Designing a minibinder against a Curtobacterium acyltransferase

The binder covers a mostly helical surface near the N-terminus of a Curtobacterium acyltransferase, where arginines border a hydrophobic patch of leucine, isoleucine and valine.

Target sequence, possibly one domain of the enzyme: MREQIRWRIDAVLRRLSASGLVRPNVRNLILRRARVHVDSARILSGLSVRGSGLSVADGVFINVDCFIEAEAEVVLEPGVSLAMGVRLLTVTHDIGEPDARAGAMRVRPIRVGRGSWLGAGVTVLPGVSIGEGCVVAAGTMVNRDIPPNMLVAGVPARVIRQLS

Starting binder, 80 residues: DRLEELKSRITPDMSPEELEDALAEATGGRPSDEEIIEFFLRVMFVLENGRHPSEEEYEEYKEENPDFFDEHDDEYERRR

Here is the predicted structure of the unmutated complex.
């Protein structure tokens, strides 16, 4: 009963924090009050956060209109940059029968390693760990773990080359 | 004034979408940080208590939520 009121407050605060009327410093304060773990980060407008699993470390930058589904843990390590429209998805479904293909729900965590840069419109699927120092090209769909220091592109993602 | 219009739009059963619309409409798109903070504090109070605070209750509520008034965060924001 008290938890239902708190989740409603959290949802309202998170939605209001996304407004372009709210400046980044104030946005961080509102997100923390809505029980989102945010260190010293720069978060632009339009962020949608679901669930309770998001942790945003120091030096993280989140550009406009990102979507983070943290029904399982989502960790953004220090110095990570998310370009506009990045989606981090922890929820999927088993493939069910032909008349209802979205079967049992599954949640799996995401980790984005220190300093990595995810380009505009990147989608990260449930259970993926992206190593430190990676560059993920715009529009990439990351469906598997990426080793550190890689340039990655494509749908589905493939390693283009190792970075120094 | 803009604050009184905003307060009239805050109800215990309001949706986040209704509140966002109210904030944008009443402020003309450029609220001060103080206006935004007061709006959020009053929204929180209404959601917790089912009614608006008296002005005495609101001042007490501000004392219970000091993090919103930290000048350090304002300085950081100005450097952008």
């Amino acid at each position: 009963m008290r938890e239902q009121i708190r989740w409603r407050i959290d949802a309202v605060l998170r939605r209001l924090s996304a407004s372009g009327l709210v400046r980044p410093n104030v946005r961080n304060l509102i997100l923390r009050r809505a029980r989102v773990h945010v260190d010293s980060a720069r978060i632009l407008s339009g962020l949608s956060v679901r669930g309770s699993g998001l942790s945003v470390a120091d030096g993280v930058f989140i550009n406009v209109d990102c979507f983070i589904e943290a029904e399982a843990e989502v960790v953004l390590e220090p110095g990570v940059s998310l370009a506009m429209g990045v989606r981090l998805l922890t929820v999927t479904h088993d493939i069910g029968e032909p008349d209802a293909r979205a079967g049992a729900m599954r949640v799996r965590p995401i980790r984005v390693g220190r300093g990595s840069w995810l380009g505009a419109g990147v989608t990260v699927l449930p259970g993926v760990s992206i190593g430190e120092g990676c560059v993920v090209a715009a529009g990439t769909m990351v469906n598997r773990d990426i080793p550190p220091n890689m340039l990655v592109a494509g749908v589905p993602a493939r390693v283009i080359r190792q970075l120094s | 004034d803009r604050l009184e219009e905003l307060k009239s739009r805050i109800t215990p059963d309001m949706s986040p979408e209704e509140l966002e619309d109210a904030l944008a409409e009443a402020t003309g798109g450029r609220p001060s940080d103080e206006e935004i903070i007061e709006f959020f504090l009053r929204v929180m109070f209404v959601l917790e208590n089912g009614r608006h605070p008296s002005e005495e209750e609101y001042e007490e509520y501000k004392e219970e939520n000091p993090d919103f008034f930290d000048e350090h965060d304002d300085e950081y924001e100005r450097r952008r």

The binder meets this patch with its second and third helices and nearby loops. All structures and binding effects here are computed, and only experiments could confirm them. Each variant is made from and compared with the working design, the best one so far.

1. What happens with alanine in place of binder Glu48, a third-helix residue that rests against target Ile9 and forms a salt bridge with target Arg33? Result: predicted affinity is about the same, and the working design stays. Ala48 only grazes target Ile5 and Ile9, and binder Glu20 also loses its salt bridge to target Arg15. The Glu48 charge pair seems to add little, as is common for pairs exposed to water.

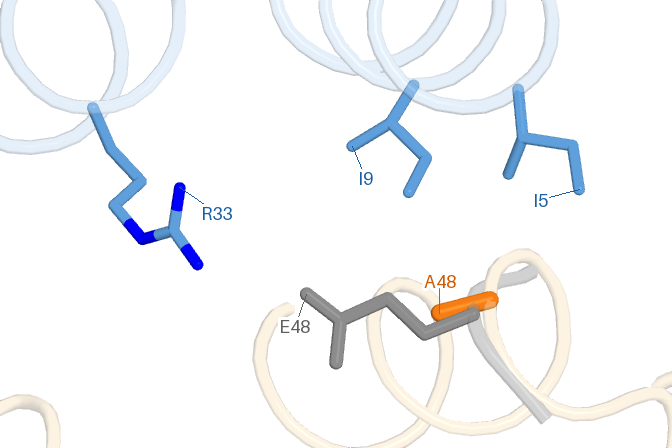
Alanine in place of binder Glu48, with the old side chain gray, the new one orange, and target Ile5, Ile9 and Arg33 blue. Only one of the repeated predictions is pictured each time, with dashes for its possible hydrogen bonds; the discussion ignores those that don't recur across predictions.

2. Binder Glu20 pairs with target Arg15, Ile36 touches target Val22, and Phe68 lies against target Leu29, Ile30 and Arg33. What follows from serine in place of Glu20 and leucine in place of Ile36, Phe68 and the noncontacting loop residue Arg30? Result: a large predicted loss. The binder cannot be placed reliably on the target. Removing a charge pair while reshaping hydrophobic contacts may be responsible, but no single mutation can be blamed.

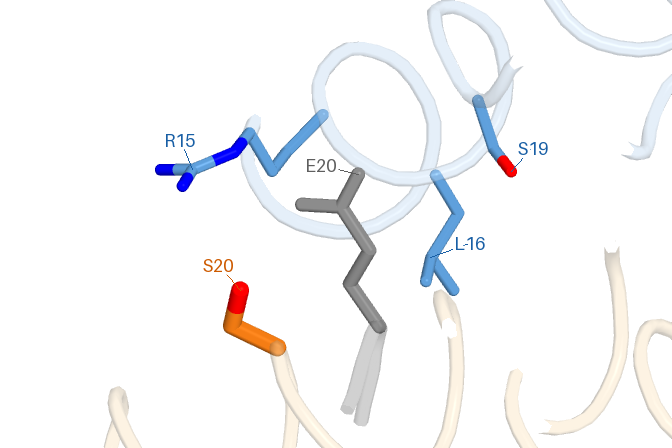
Serine in place of binder Glu20, overlaid on the earlier pose beside target Arg15, Leu16 and Ser19.

3. Binder Glu17 forms a salt bridge with target Arg15, while Ile36 meets target Val22 and Leu47 meets target Ile9 and Val12. How does the binder fare with aspartate in place of Glu17, phenylalanine in place of Ile36, lysine in place of Leu47 and serine in place of the noncontacting Asp73? Result: computed binding goes down sharply, leaving no dependable bound structure. A charged lysine facing hydrophobic side chains is one plausible cause, and crowding by the phenylalanine is another.

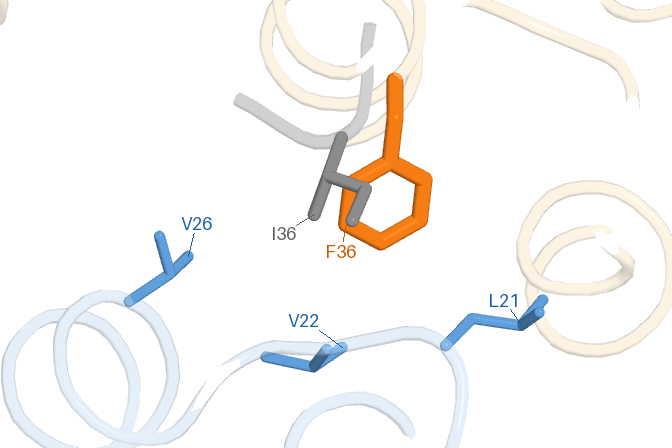
Phenylalanine in place of binder Ile36, overlaid on the earlier pose near target Leu21, Val22 and Val26.

4. Binder Leu23 touches target Leu21, Met44 touches target Leu13 and Arg33, and Leu47 covers target Ile9 and Val12. What comes of isoleucine in place of Leu47, with phenylalanine in place of Leu23, Met44 and the noncontacting Tyr76? Result: the variant ranks far worse, and its position on the target is uncertain. All the new side chains are hydrophobic, which suggests that size and branching matter too.

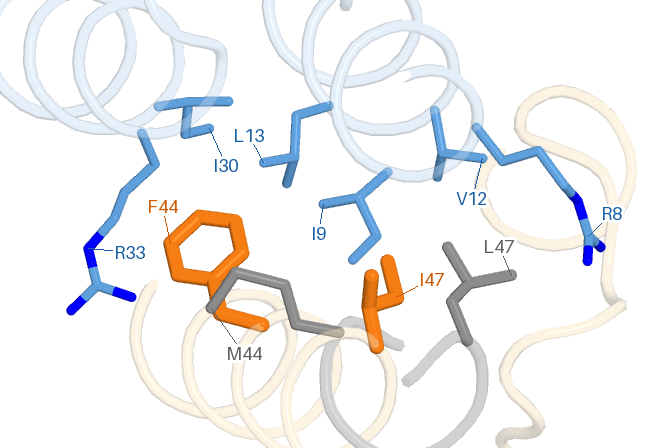
Isoleucine in place of binder Leu47 and phenylalanine in place of Met44, with target Ile9, Val12, Leu13 and Arg33.

5. Binder Gly50 sits in a loop without lasting target contact. What does glutamate in place of Gly50 do? Result: predicted affinity rises, and this becomes the working design. Glu50 has no steady partner in this model either. Elsewhere, binder Asp33 gains a hydrogen bond to target Asn25 but stops packing against target Arg23, binder Met44 reaches target Ile9, and binder Glu48 loses its salt bridge. Extra negative charge may suit the arginine-rich surface.

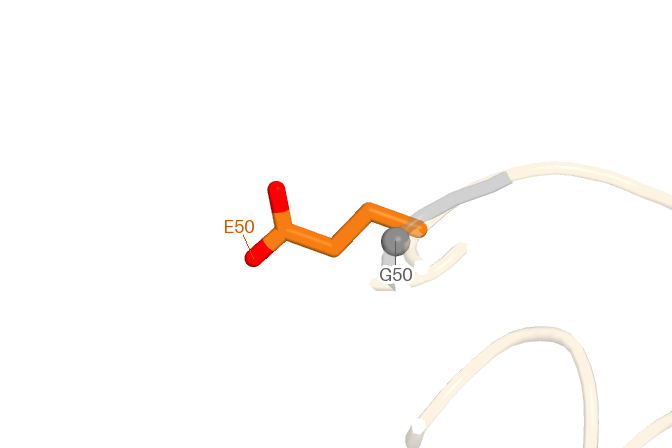
Glutamate in place of binder Gly50, with no target residue close enough to draw.

6. The binder's last residue, Arg80, lies near the similarly charged target Arg23. What is the effect of leucine in place of Arg80? Result: the predicted effect is negative. Leu80 settles against target Arg42, while binder Asp33 loses target Asn25 and binder Met44 loses target Ile9. Any relief from charge repulsion appears to be outweighed, perhaps by those changes.

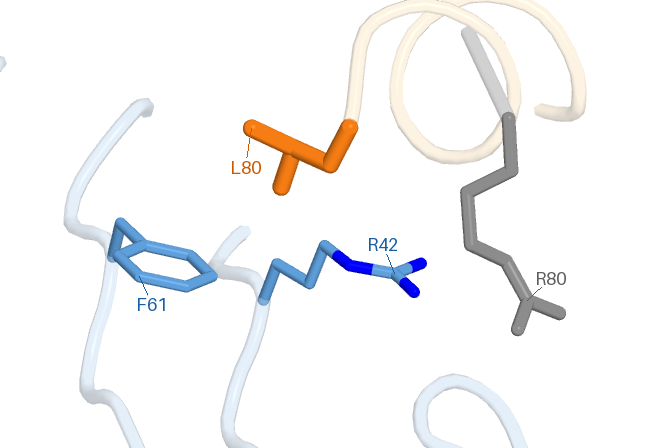
Leucine in place of binder Arg80, with the old binder overlaid on the new pose near target Arg42 and Phe61.

7. Binder Leu23, in the second helix, leans on target Leu21. How does asparagine in place of Leu23 fare? Result: predicted affinity falls steeply, and no reliable complex emerges. This mutation stands alone, so the loss belongs to it. Asparagine is close to leucine in size, but its polar amide is probably a poor partner for Leu21 and may also unsettle the binder's own packing.

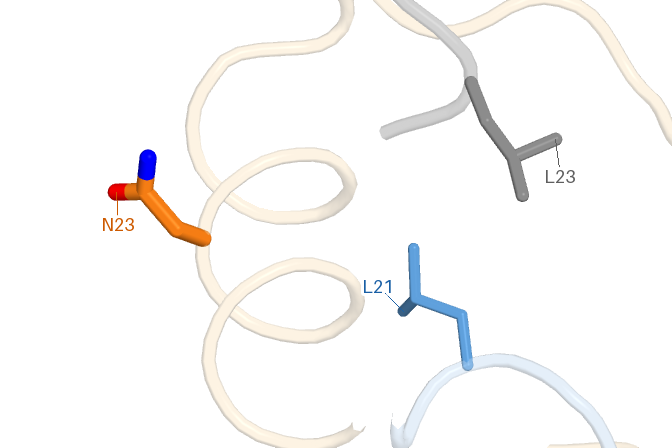
Asparagine in place of binder Leu23, overlaid on the earlier pose beside target Leu21.

8. Binder Glu48 now only brushes target Ile5 and Ile9, Asp67 brushes target Leu29, and binder Met14 and Asp74 hold no steady contact. What about tyrosine in place of Met14, phenylalanine in place of Glu48, methionine in place of Asp67 and leucine in place of Asp74? Result: a large predicted loss, with no trustworthy placement. Stripping away negative charge may weaken attraction to the target's arginines, though the added bulk could also matter.

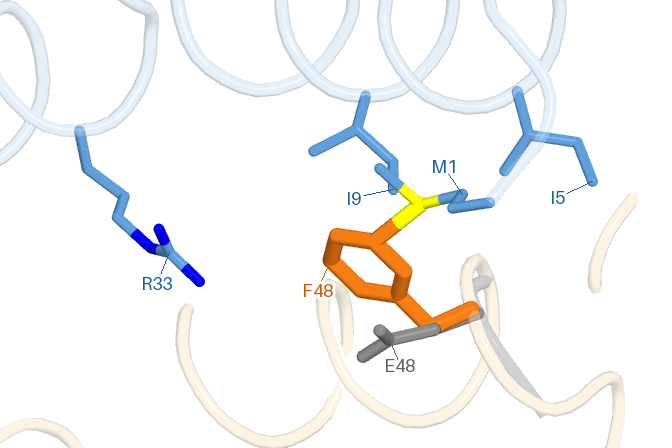
Phenylalanine in place of binder Glu48, with target Met1, Ile5, Ile9 and Arg33.

9. Binder Ile37 lightly touches target Val26, and the binder's loop residues Glu71 and His72 skim target Leu29. What happens with threonine in place of Ile37, histidine in place of Glu71, valine in place of His72 and tyrosine in place of the noncontacting Asp74? Result: computed binding goes down. Thr37 keeps its light touch, but positions 71 and 72 lose theirs, and Tyr74 finds no partner. Binder Asp33 also loses target Asn25, and Met44 loses target Ile9. Reduced negative charge may again contribute.

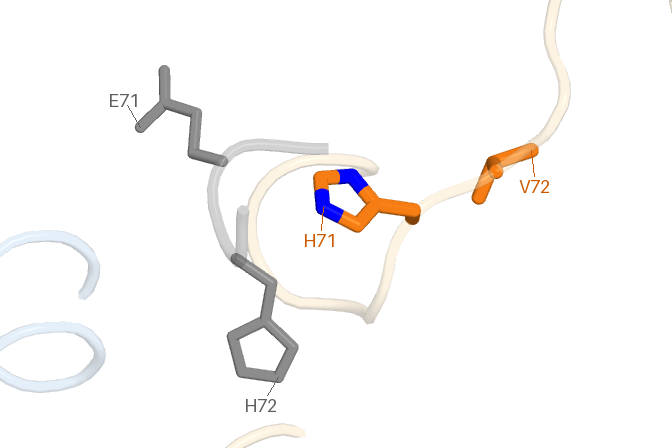
Histidine in place of binder Glu71 and valine in place of His72, with the old binder overlaid on the new pose and no target residue near enough to draw.

10. Binder Glu48 grazes target Ile5 and Ile9, while binder Phe69 sits in a loop without a target partner. What follows from alanine in place of Glu48 and glycine in place of Phe69? Result: the variant ranks about level, so neither mutation is kept. Ala48 skims target Met1, Ile5 and Ile9, Gly69 has no steady contact, and binder Asp33 loses its bond to target Asn25. Both original side chains appear dispensable.

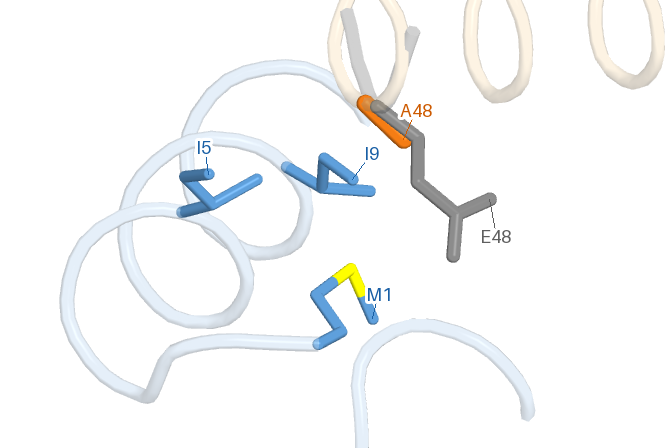
Alanine in place of binder Glu48, with target Met1, Ile5 and Ile9.

11. The binder's Arg42, in the third helix, and Glu60, in the fourth, make no lasting target contact. What comes of tyrosine in place of Arg42 and arginine in place of Glu60? Result: a predicted gain, and both join Glu50 in the working design. Neither new residue engages the target, while binder Asp33 loses target Asn25 and Met44 loses target Ile9. The contacts do not explain this gain.

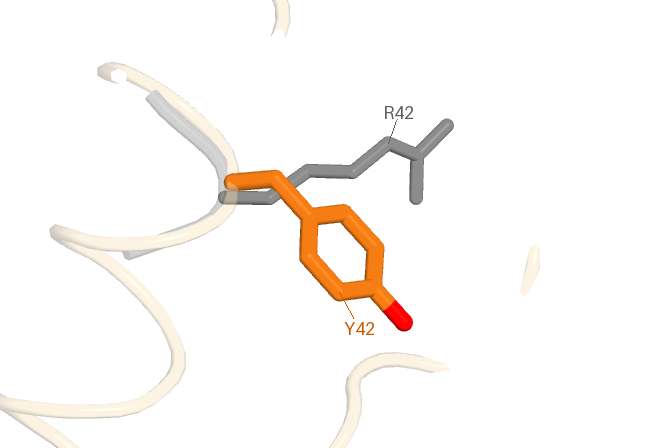
Tyrosine in place of binder Arg42, with no target residue within drawing distance.

12. Binder Glu20 bonds with target Arg15 and Ser19, Pro31 meets target Leu21, Phe40 meets target Leu16 and Ile30, and Phe68 meets target Arg33. How does the binder fare with arginine in place of Glu20, lysine in place of Pro31 and methionine in place of both phenylalanines? Result: the predicted effect is strongly negative, and the bound arrangement is unresolved. Arg20 would probably repel target Arg15, and losing the rings may loosen packing, but these effects cannot be separated.

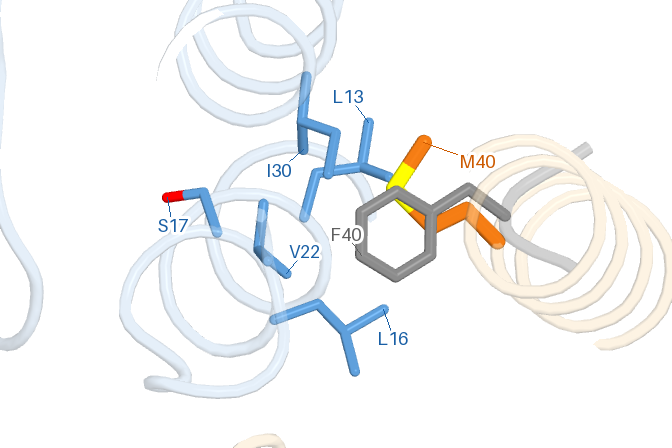
Methionine in place of binder Phe40, with target Leu13, Leu16, Ser17, Val22 and Ile30.

13. Binder Phe69 still has no steady target partner. What does glycine in place of Phe69 do alone? Result: computed binding is essentially unchanged, and the working design stays. Gly69 makes no lasting contact either, so the ring seems to contribute little, even though its neighbor Phe68 is part of the interface.

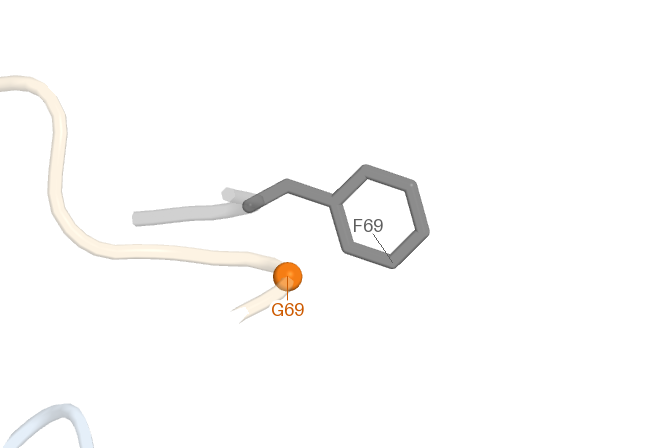
Glycine in place of binder Phe69, with no target residue close enough to show.

14. Binder Ala24 touches target Leu21, Asp33 pairs with target Arg23 and touches target Val26, Glu48 rests on target Ile9, and Asn65 hydrogen-bonds to target Arg33. What about asparagine in place of Ala24 and Asp33, aspartate in place of Glu48 and proline in place of Asn65? Result: the variant ranks worse. Positions 24, 33 and 48 keep their packing, but the Arg23 salt bridge becomes a hydrogen bond, and Pro65 only grazes Arg33. The binder shifts, its Phe40 leaving target Leu16 and gaining target Leu29 and Arg33. Weaker polar anchoring may permit that slide.

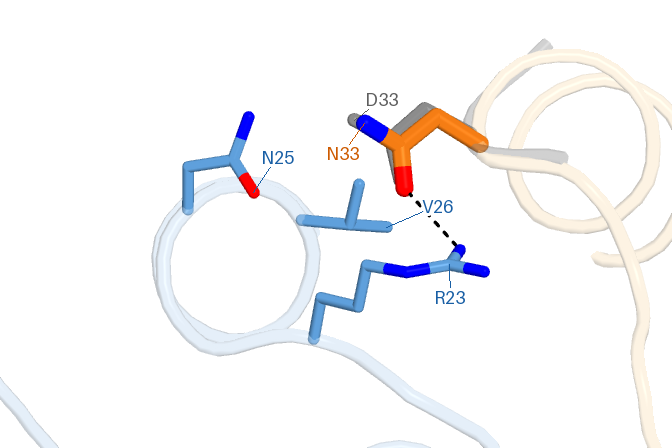
Asparagine in place of binder Asp33, with target Arg23, Asn25 and Val26.

15. Binder Pro31 lies against target Leu21, and in the current working design Glu50 forms a salt bridge with target Arg8. What happens with serine in place of Pro31 and arginine in place of Glu50? Result: predicted affinity falls a long way, with no convincing docked structure. The charge reversal may repel Arg8, while serine gives up proline's rigidity and nonpolar surface. Either could account for the loss.

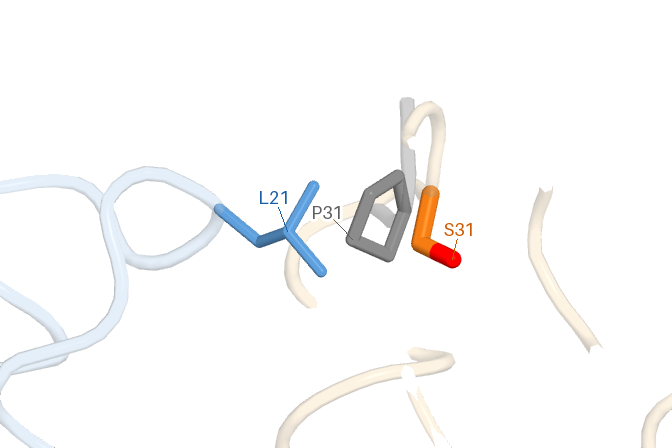
Serine in place of binder Pro31, with target Leu21.

16. Binder Glu48 rests on target Ile9, while the binder's loop residues Ser15, His52 and Phe69 lack steady target contacts. What follows from threonine in place of Ser15, alanine in place of Glu48, glutamine in place of His52 and glycine in place of Phe69? Result: computed binding goes up, and all four mutations are kept. Ala48 brushes target Ile5 and Ile9 and the others remain unengaged, so the contacts offer no explanation. Ala48 and Gly69 are neutral in earlier variants, which points tentatively to Thr15, Gln52 or the combination.

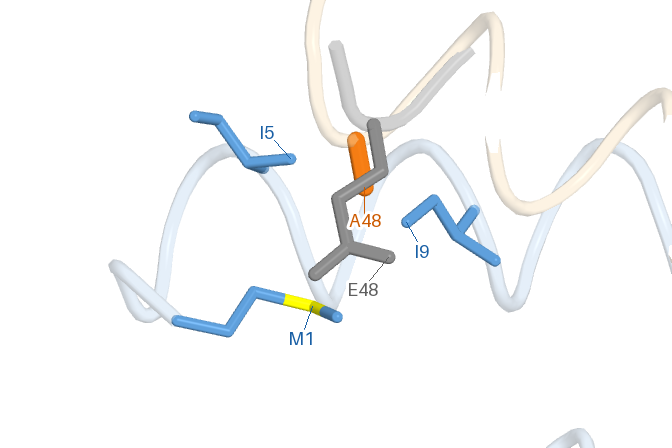
Alanine in place of binder Glu48, beside target Met1, Ile5 and Ile9.

Variant 16 is the best design overall and ranks far better than the start. It carries Thr15, Tyr42, Ala48, Glu50, Gln52, Arg60 and Gly69.

Final sequence: DRLEELKSRITPDMTPEELEDALAEATGGRPSDEEIIEFFLYVMFVLANERQPSEEEYERYKEENPDFGDEHDDEYERRR

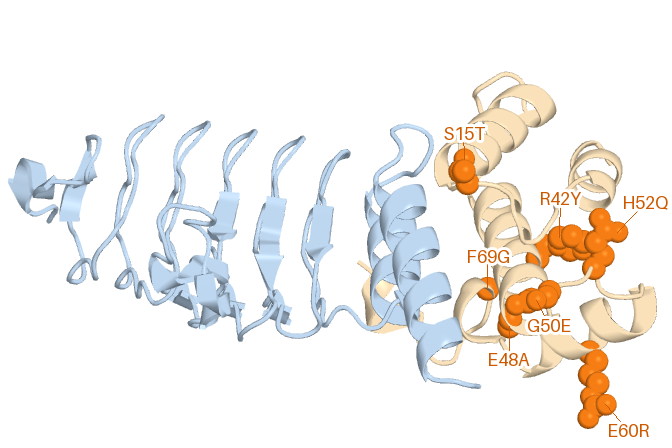
The whole final complex, with the target pale blue, the binder pale orange and the side chains that differ from the start as orange spheres.

The predictions favor a hydrophobic center with its original side chains. In the binder's third helix, Ile36 covers target Val22 and Val26, Phe40 covers target Leu13, Leu16 and Ile30, Met44 meets target Leu13 and Arg33, and Leu47 meets target Ile9 and Val12. Binder Pro16 and Leu19 extend this surface over target Val12 and Leu16, binder Leu23 and Pro31 hold target Leu21, and binder Phe68 lies across target Leu29, Ile30 and Arg33. Of these, only Leu23 is tested alone.

Around that center, the models favor acidic or polar partners for the arginines: binder Glu17 and Glu20 for target Arg15, Asp33 for target Arg23, Asn65 for target Arg33, and the Pro12 backbone for target Arg8. Glutamate is also favored at binder position 50, although its salt bridge is not consistently present, and position 48 can be as small as alanine.

The predicted gains come from changes at the margin of the interface or outside it. The predictions argue against a polar residue at binder position 23 and, less certainly because those mutations come in groups, against reshaping the hydrophobic center, removing several acidic residues at once, or placing positive charge opposite the target's arginines.